# Reading a minibinder's interface with thioredoxin

The starting design is a 68-residue minibinder that lays its second and third helices against a largely helical surface of thioredoxin from Bacillaceae.

Target sequence: MIDLSKEDIARFISTEKTGLIYFYTPICGTCQMASKMLEVVAQLTPTIKIGKADLNYMPELAKQFEVISVPCLLIIKDGVIVEKVFAFHSVLFLQDKVNQHLL

Starting design: GPSKAFLLKMFRRALEEFRELAARRSPKYRRVLPVFEEYLDDDEDYSPEQLEQIIRNLAEIADRVRSQ

The predicted pose of the binder on its target:
Amino acid sequence: MIDLSKEDIARFISTEKTGLIYFYTPICGTCQMASKMLEVVAQLTPTIKIGKADLNYMPELAKQFEVISVPCLLIIKDGVIVEKVFAFHSVLFLQDKVNQHLL
Amino acid sequence: GPSKAFLLKMFRRALEEFRELAARRSPKYRRVLPVFEEYLDDDEDYSPEQLEQIIRNLAEIADRVRSQ
């Protein structure tokens, strides 16, 4: 997964890109597992871009995107957030969400 | 619940079975193997409950492969 700055995220949205943005923090106990699950999803969908962002460095985005907890996955199609996922139930659950919206 | 040692044994077996299945089906599913193998390399980082979730994720993917 590629590390994203606040500016990278703004550009991703404004240039109407498609992909996944994963928000985490270093003190998040469940984020290690969530990150690994997304690495599996990345291997299952190699054509989909997946970036990660440390929300500690961009707290204003938490308010803007209503990221009420971490881990949080934004599914983005053509610059529009089509779903926000907080419960990473399983790898296939995440994969099916990606397929439903982006493929 | 099951011991961590028992779960690691189950996971190793499940991973070997998946490797054989993926070899028959497609490169797509083989690409997940290194990620799951990293769980084994870092097994001290995971609780028994997390290992059970990892095993379930692998089993669900295997079932998806078998159903295609």

Binder helix 2 covers the target's Lys36, Val40 and Leu44, while helix 3 runs from target Met33 to Val91 and Leu92. All structures and binding outcomes here are computed, not measured. Each mutant is made from the best design so far, called the reference, and compared with it.

## K28R

What does arginine offer in place of lysine on helix 2?

Prediction: Binding is about the same. Binder Lys28 only grazes target Leu44, whereas Arg28 hydrogen-bonds to its backbone, to little apparent benefit. The starting design remains the reference.

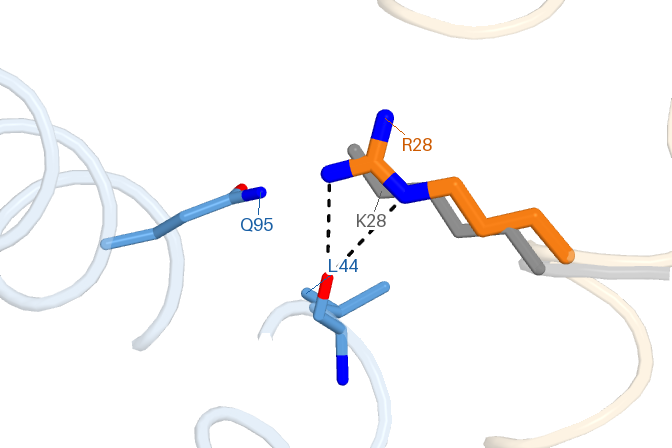
K28R near target Leu44 and Gln95, with the old side chain gray, the new one orange and target residues blue. Only one of the repeated predictions is pictured each time, with dashes for its possible hydrogen bonds; a bond that most other predictions lack is treated as absent in the text.

## Y39F

What happens when this helix 2 ring loses its hydroxyl?

Prediction: The mutant is predicted to bind better and becomes the reference. Both rings lie against target Lys36, and binder Asn57 gains contact with target Ser90. Lysine's hydrocarbon stem may suit the less polar ring, though the contacts do not establish this.

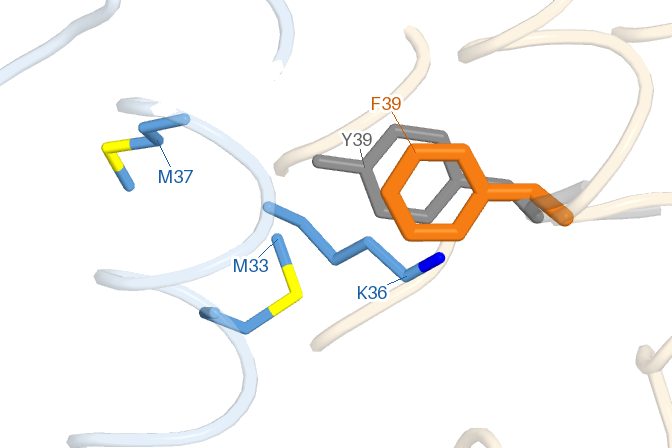
Y39F with target Met33, Lys36 and Met37.

## I54H and I61L

How does helix 3 fare with histidine and leucine replacing two isoleucines?

Prediction: The pair is expected to help, and both join Y39F in the reference. Binder His54 touches target Met33, as isoleucine did, while Leu61 keeps target Val91 but loses Leu92.

Elsewhere, binder Val35 reaches target Gln43, Phe39 reaches Val40, and Glu44 hydrogen-bonds to Gln32. Binder Glu38 loses its salt bridge with target Lys36, and Tyr46 leaves Gln32 and Met33. The binder may be settling differently, but neither mutation can be credited alone.

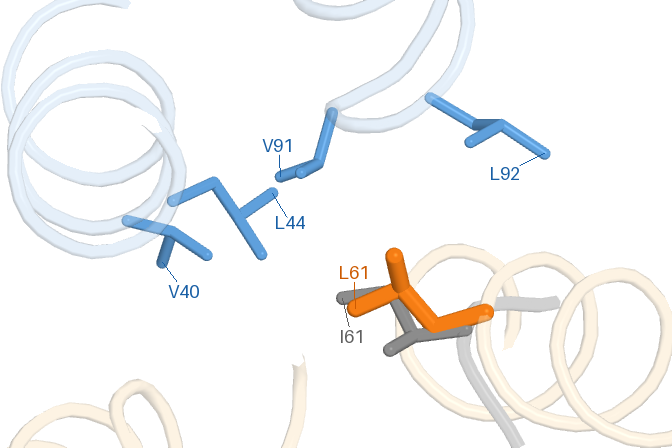
I61L with target Val40, Leu44, Val91 and Leu92.

## F36Y

What does adding a hydroxyl to this helix 2 ring do?

Prediction: Binding is essentially unchanged, so the reference stays. Either ring meets target Val40, suggesting that the shared aromatic surface is what counts. Binder His54 adds contact with target Lys36, and Asn57 with Ser90.

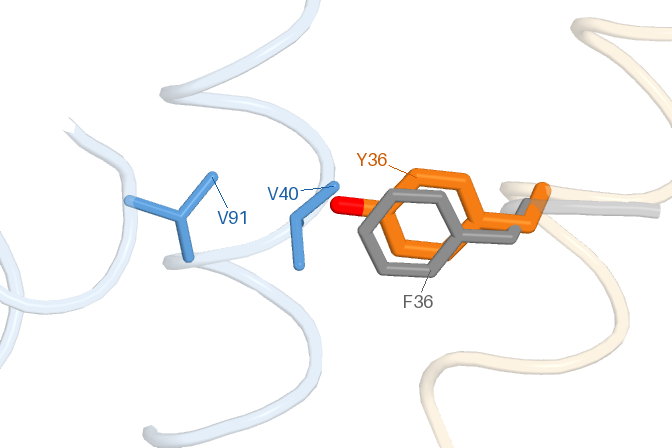
F36Y with target Val40 and Val91.

## R24G and V32A

What follows from trimming side chains on helices 1 and 2?

Prediction: The mutant is about as likely to bind, by the model, and is not kept. Binder position 24 has no lasting target contact either way. Ala32 retains target Leu44 but loses valine's reach to Val40. New contacts, from binder Arg31 to target Gln43 and Asn57 to Met37, may compensate.

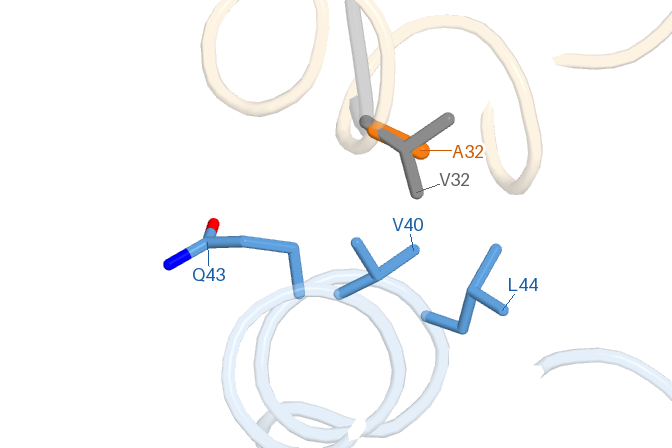
V32A with target Val40, Gln43 and Leu44.

## L61K

How does lysine compare with leucine on helix 3?

Prediction: Binding is much weaker in the model, which finds no reliable placement for the binder. In the reference, which stands, Leu61 rests against target Val91. Lysine would bring a charge to this nonpolar spot, where shedding its surrounding water is probably costly.

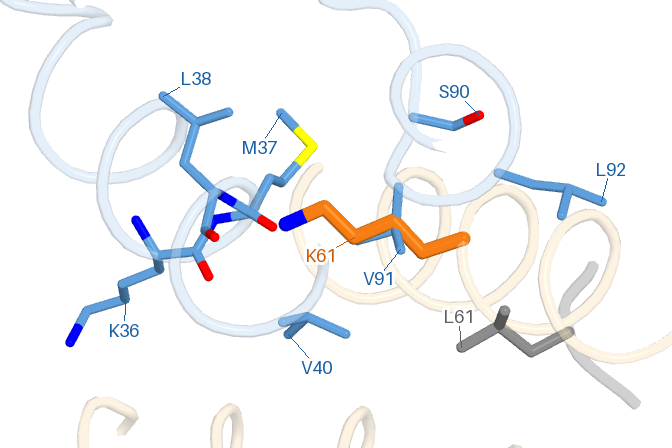
L61K laid onto the reference's pose, with target residues including Val40, Val91 and Leu92.

## K28R and F36Y

What do these two helix 2 mutations do together?

Prediction: They are expected neither to help nor to hurt, and neither is adopted. Binder Arg28 turns a glancing contact with target Leu44 into a backbone hydrogen bond, Tyr36 keeps Val40, and His54 gains Lys36. The pair behaves like each mutation alone.

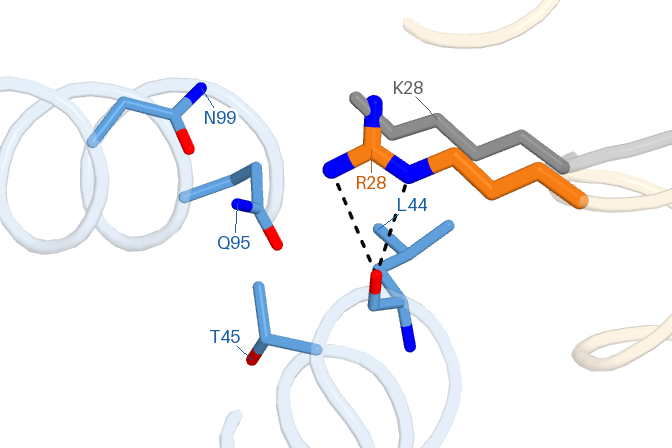
K28R with target Leu44, Thr45, Gln95 and Asn99.

## L61Y

What about an aromatic ring at position 61?

Prediction: The mutant is far less likely to bind, by the model, and its pose is uncertain. Tyrosine may be too bulky or too polar for the place binder Leu61 occupies beside target Val91. Together with the lysine result, this suggests a need for a moderately sized nonpolar side chain. Leu61 stays.

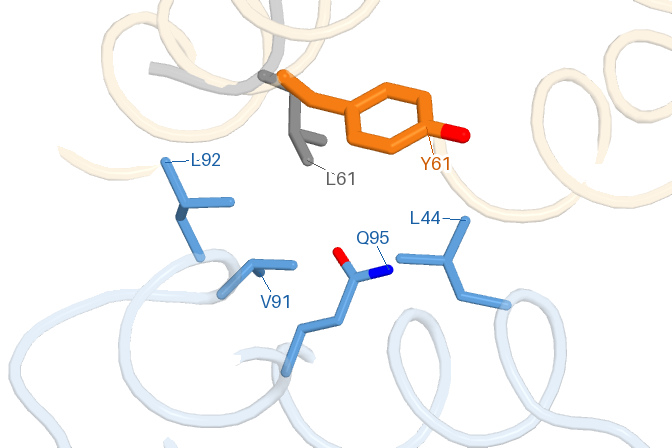
L61Y with target Leu44, Val91, Leu92 and Gln95.

## K28R and Q53T

What if Arg28 comes with a shorter side chain on helix 3?

Prediction: Binding holds roughly level, and the reference is unchanged. Binder Arg28 again bonds to the backbone of target Leu44. Gln53 touches target Met33 and Met37 and hydrogen-bonds to the His89 backbone, whereas Thr53 keeps only Met33. Binder Asn57 gains target Ser90, and Leu61 trades Val91 for Leu92. Glutamine's longer reach appears dispensable in this combination.

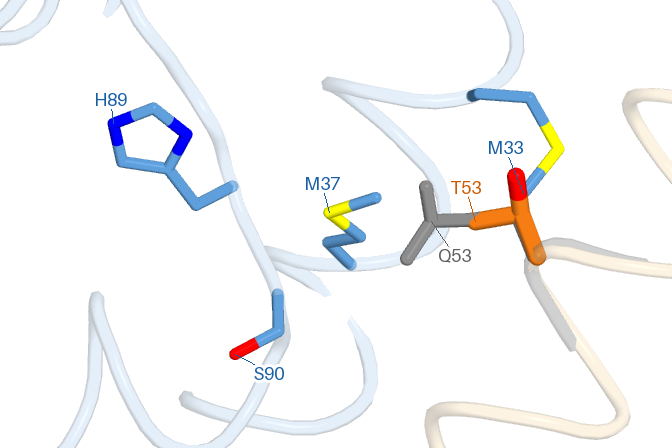
Q53T with target Met33, Met37, His89 and Ser90.

## L21V and K28R

And if Arg28 is paired with a smaller residue on helix 1?

Prediction: No real change in binding is expected, so neither mutation is kept. Binder position 21 has no consistent target contact as leucine or valine. Arg28's hydrogen bond to target Leu44 returns, again without a clear advantage over lysine.

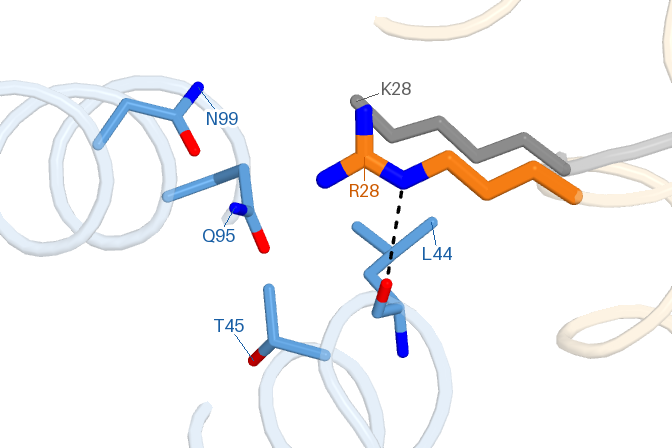
K28R, from the mutant with L21V, near target Leu44, Thr45, Gln95 and Asn99.

## E44D and Q50E

What comes of shortening an acid in the loop and adding one on helix 3?

Prediction: The mutant is predicted to bind about as well, leaving the reference in place. Binder Glu44 hydrogen-bonds to target Gln32 and forms a salt bridge with Lys36, but the shorter Asp44 holds neither. Glu50 keeps target Met33 while losing glutamine's hydrogen bond to Gln32. These polar links may be worth little because water competes for them.

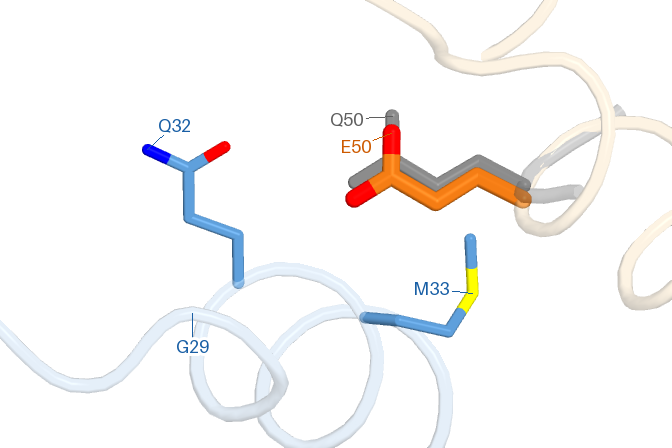
Q50E with target Gly29, Gln32 and Met33.

## N57G and R64M

How does helix 3 respond to glycine and methionine at these polar positions?

Prediction: The pair is expected to hurt greatly, with no dependable pose emerging, and is dropped. In the reference, binder Asn57 touches target Val91 and hydrogen-bonds to its backbone, while Arg64 lies against Leu92 and forms a salt bridge with Asp96. Glycine cannot make that side-chain bond and can loosen a helix, and methionine has no charge to pair. Either mutation, or both, could be responsible.

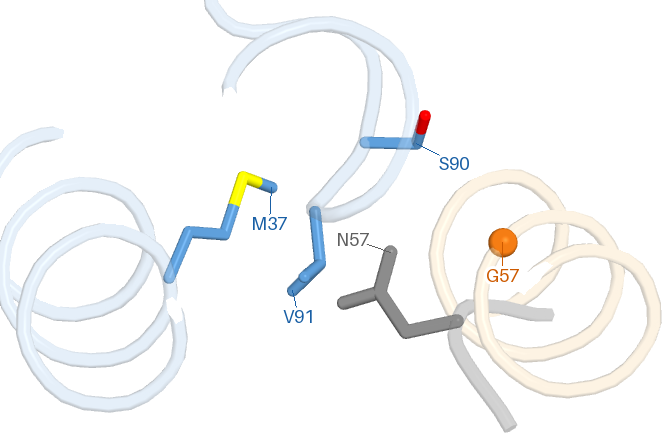
N57G with target Met37, Ser90 and Val91.

## A5P

What does proline do early in helix 1?

Prediction: Binding is much as before, and the reference stays. Neither alanine nor proline makes sustained contact with the target here. Proline is often tolerated in a helix's first turn, which may explain the indifference.

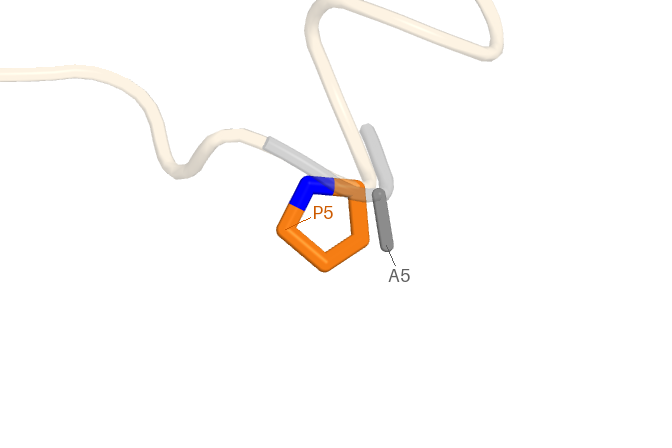
A5P, with no target residue close enough to be drawn.

## F36E

How does glutamate compare with the ring at position 36?

Prediction: The mutant is predicted to bind far worse, and the model cannot place it with confidence. Binder Phe36 covers target Val40, which offers no partner for a charge. Since tyrosine is tolerated, the likely trouble is the lost ring, the added charge, or both. Phe36 stays.

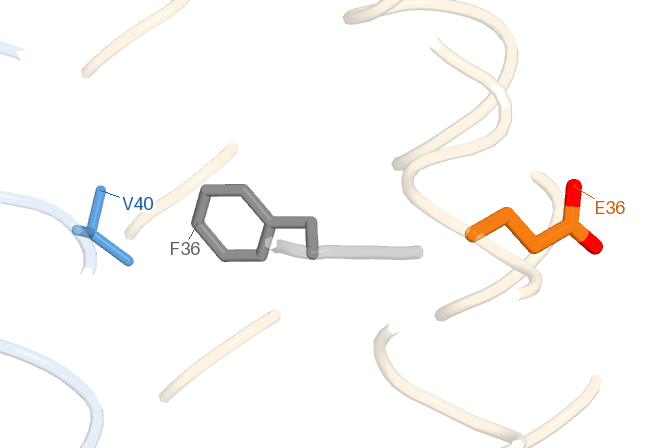
F36E laid onto the reference's pose, with target Val40.

## K28R

What does Arg28 do alone in the current reference?

Prediction: Binding is again about equal, so Lys28 remains. Arginine's hydrogen bond to the target Leu44 backbone replaces lysine's faint contact, showing that a reproducible bond need not strengthen predicted binding.

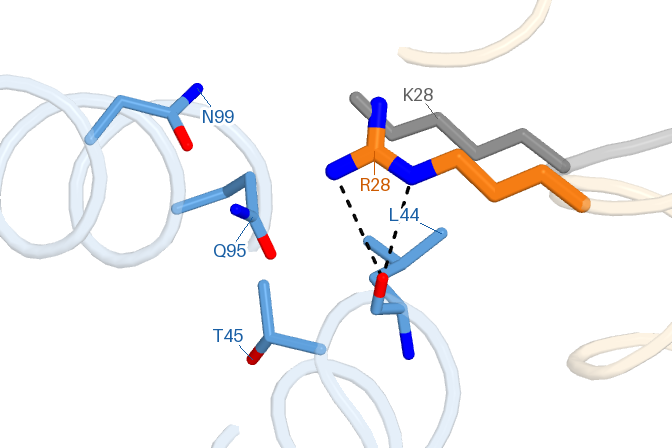
K28R alone, with target Leu44, Thr45, Gln95 and Asn99.

## V32M and Y46D

What results from a longer side chain on helix 2 and an acid in the loop?

Prediction: Binding is weaker in the model, and the reference stands. Binder Met32 touches target Val40 and Leu44, as valine does. Asp46 replaces tyrosine's contact against target Lys36 with a salt bridge, while binder Glu44 loses its hydrogen bond to Gln32. Methionine may fit less well, or the salt bridge may not repay the lost ring; this mutant cannot separate the two.

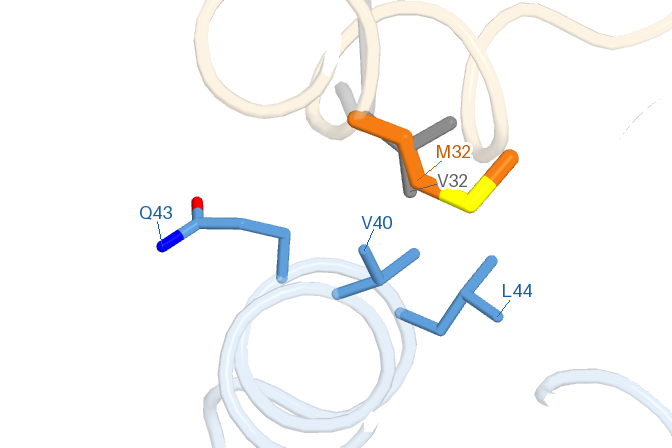
V32M with target Val40, Gln43 and Leu44.

## The resulting design

The best design overall carries Y39F, I54H and I61L. It is predicted to bind far better than the start, with a confidently modelled interface.

Final sequence: GPSKAFLLKMFRRALEEFRELAARRSPKYRRVLPVFEEFLDDDEDYSPEQLEQHIRNLAELADRVRSQ

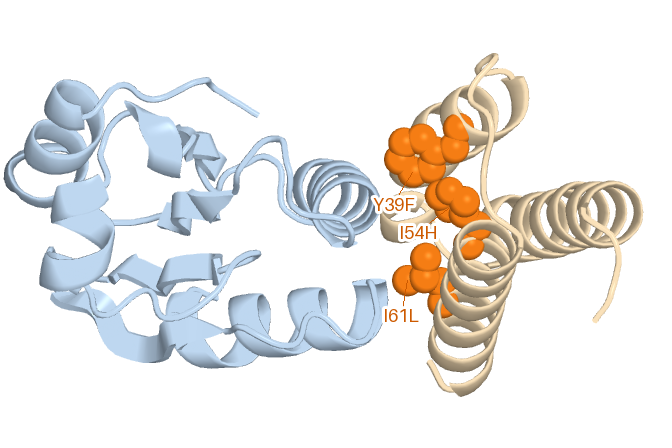
The final complex, with the target pale blue, the binder pale orange and the side chains that differ from the start as orange spheres.

## What this target wants

The predictions favor nonpolar cover for the target's Val40, Leu44 and Val91. On binder helix 2, that means an aromatic ring at 36, phenylalanine over tyrosine at 39, and a small nonpolar residue at 32. On helix 3, they favor Leu61 beside target Val91, in combination with His54 against Met33.

They also favor keeping the binder's Asn57 and Arg64, which bond to the target's Val91 backbone and Asp96, although the two are tested only together. The polar links tried at binder positions 28, 44, 50 and 53 appear to matter less.

The changes to avoid, by the model, are glutamate at 36, lysine or tyrosine at 61, and the pairs N57G with R64M and V32M with Y46D.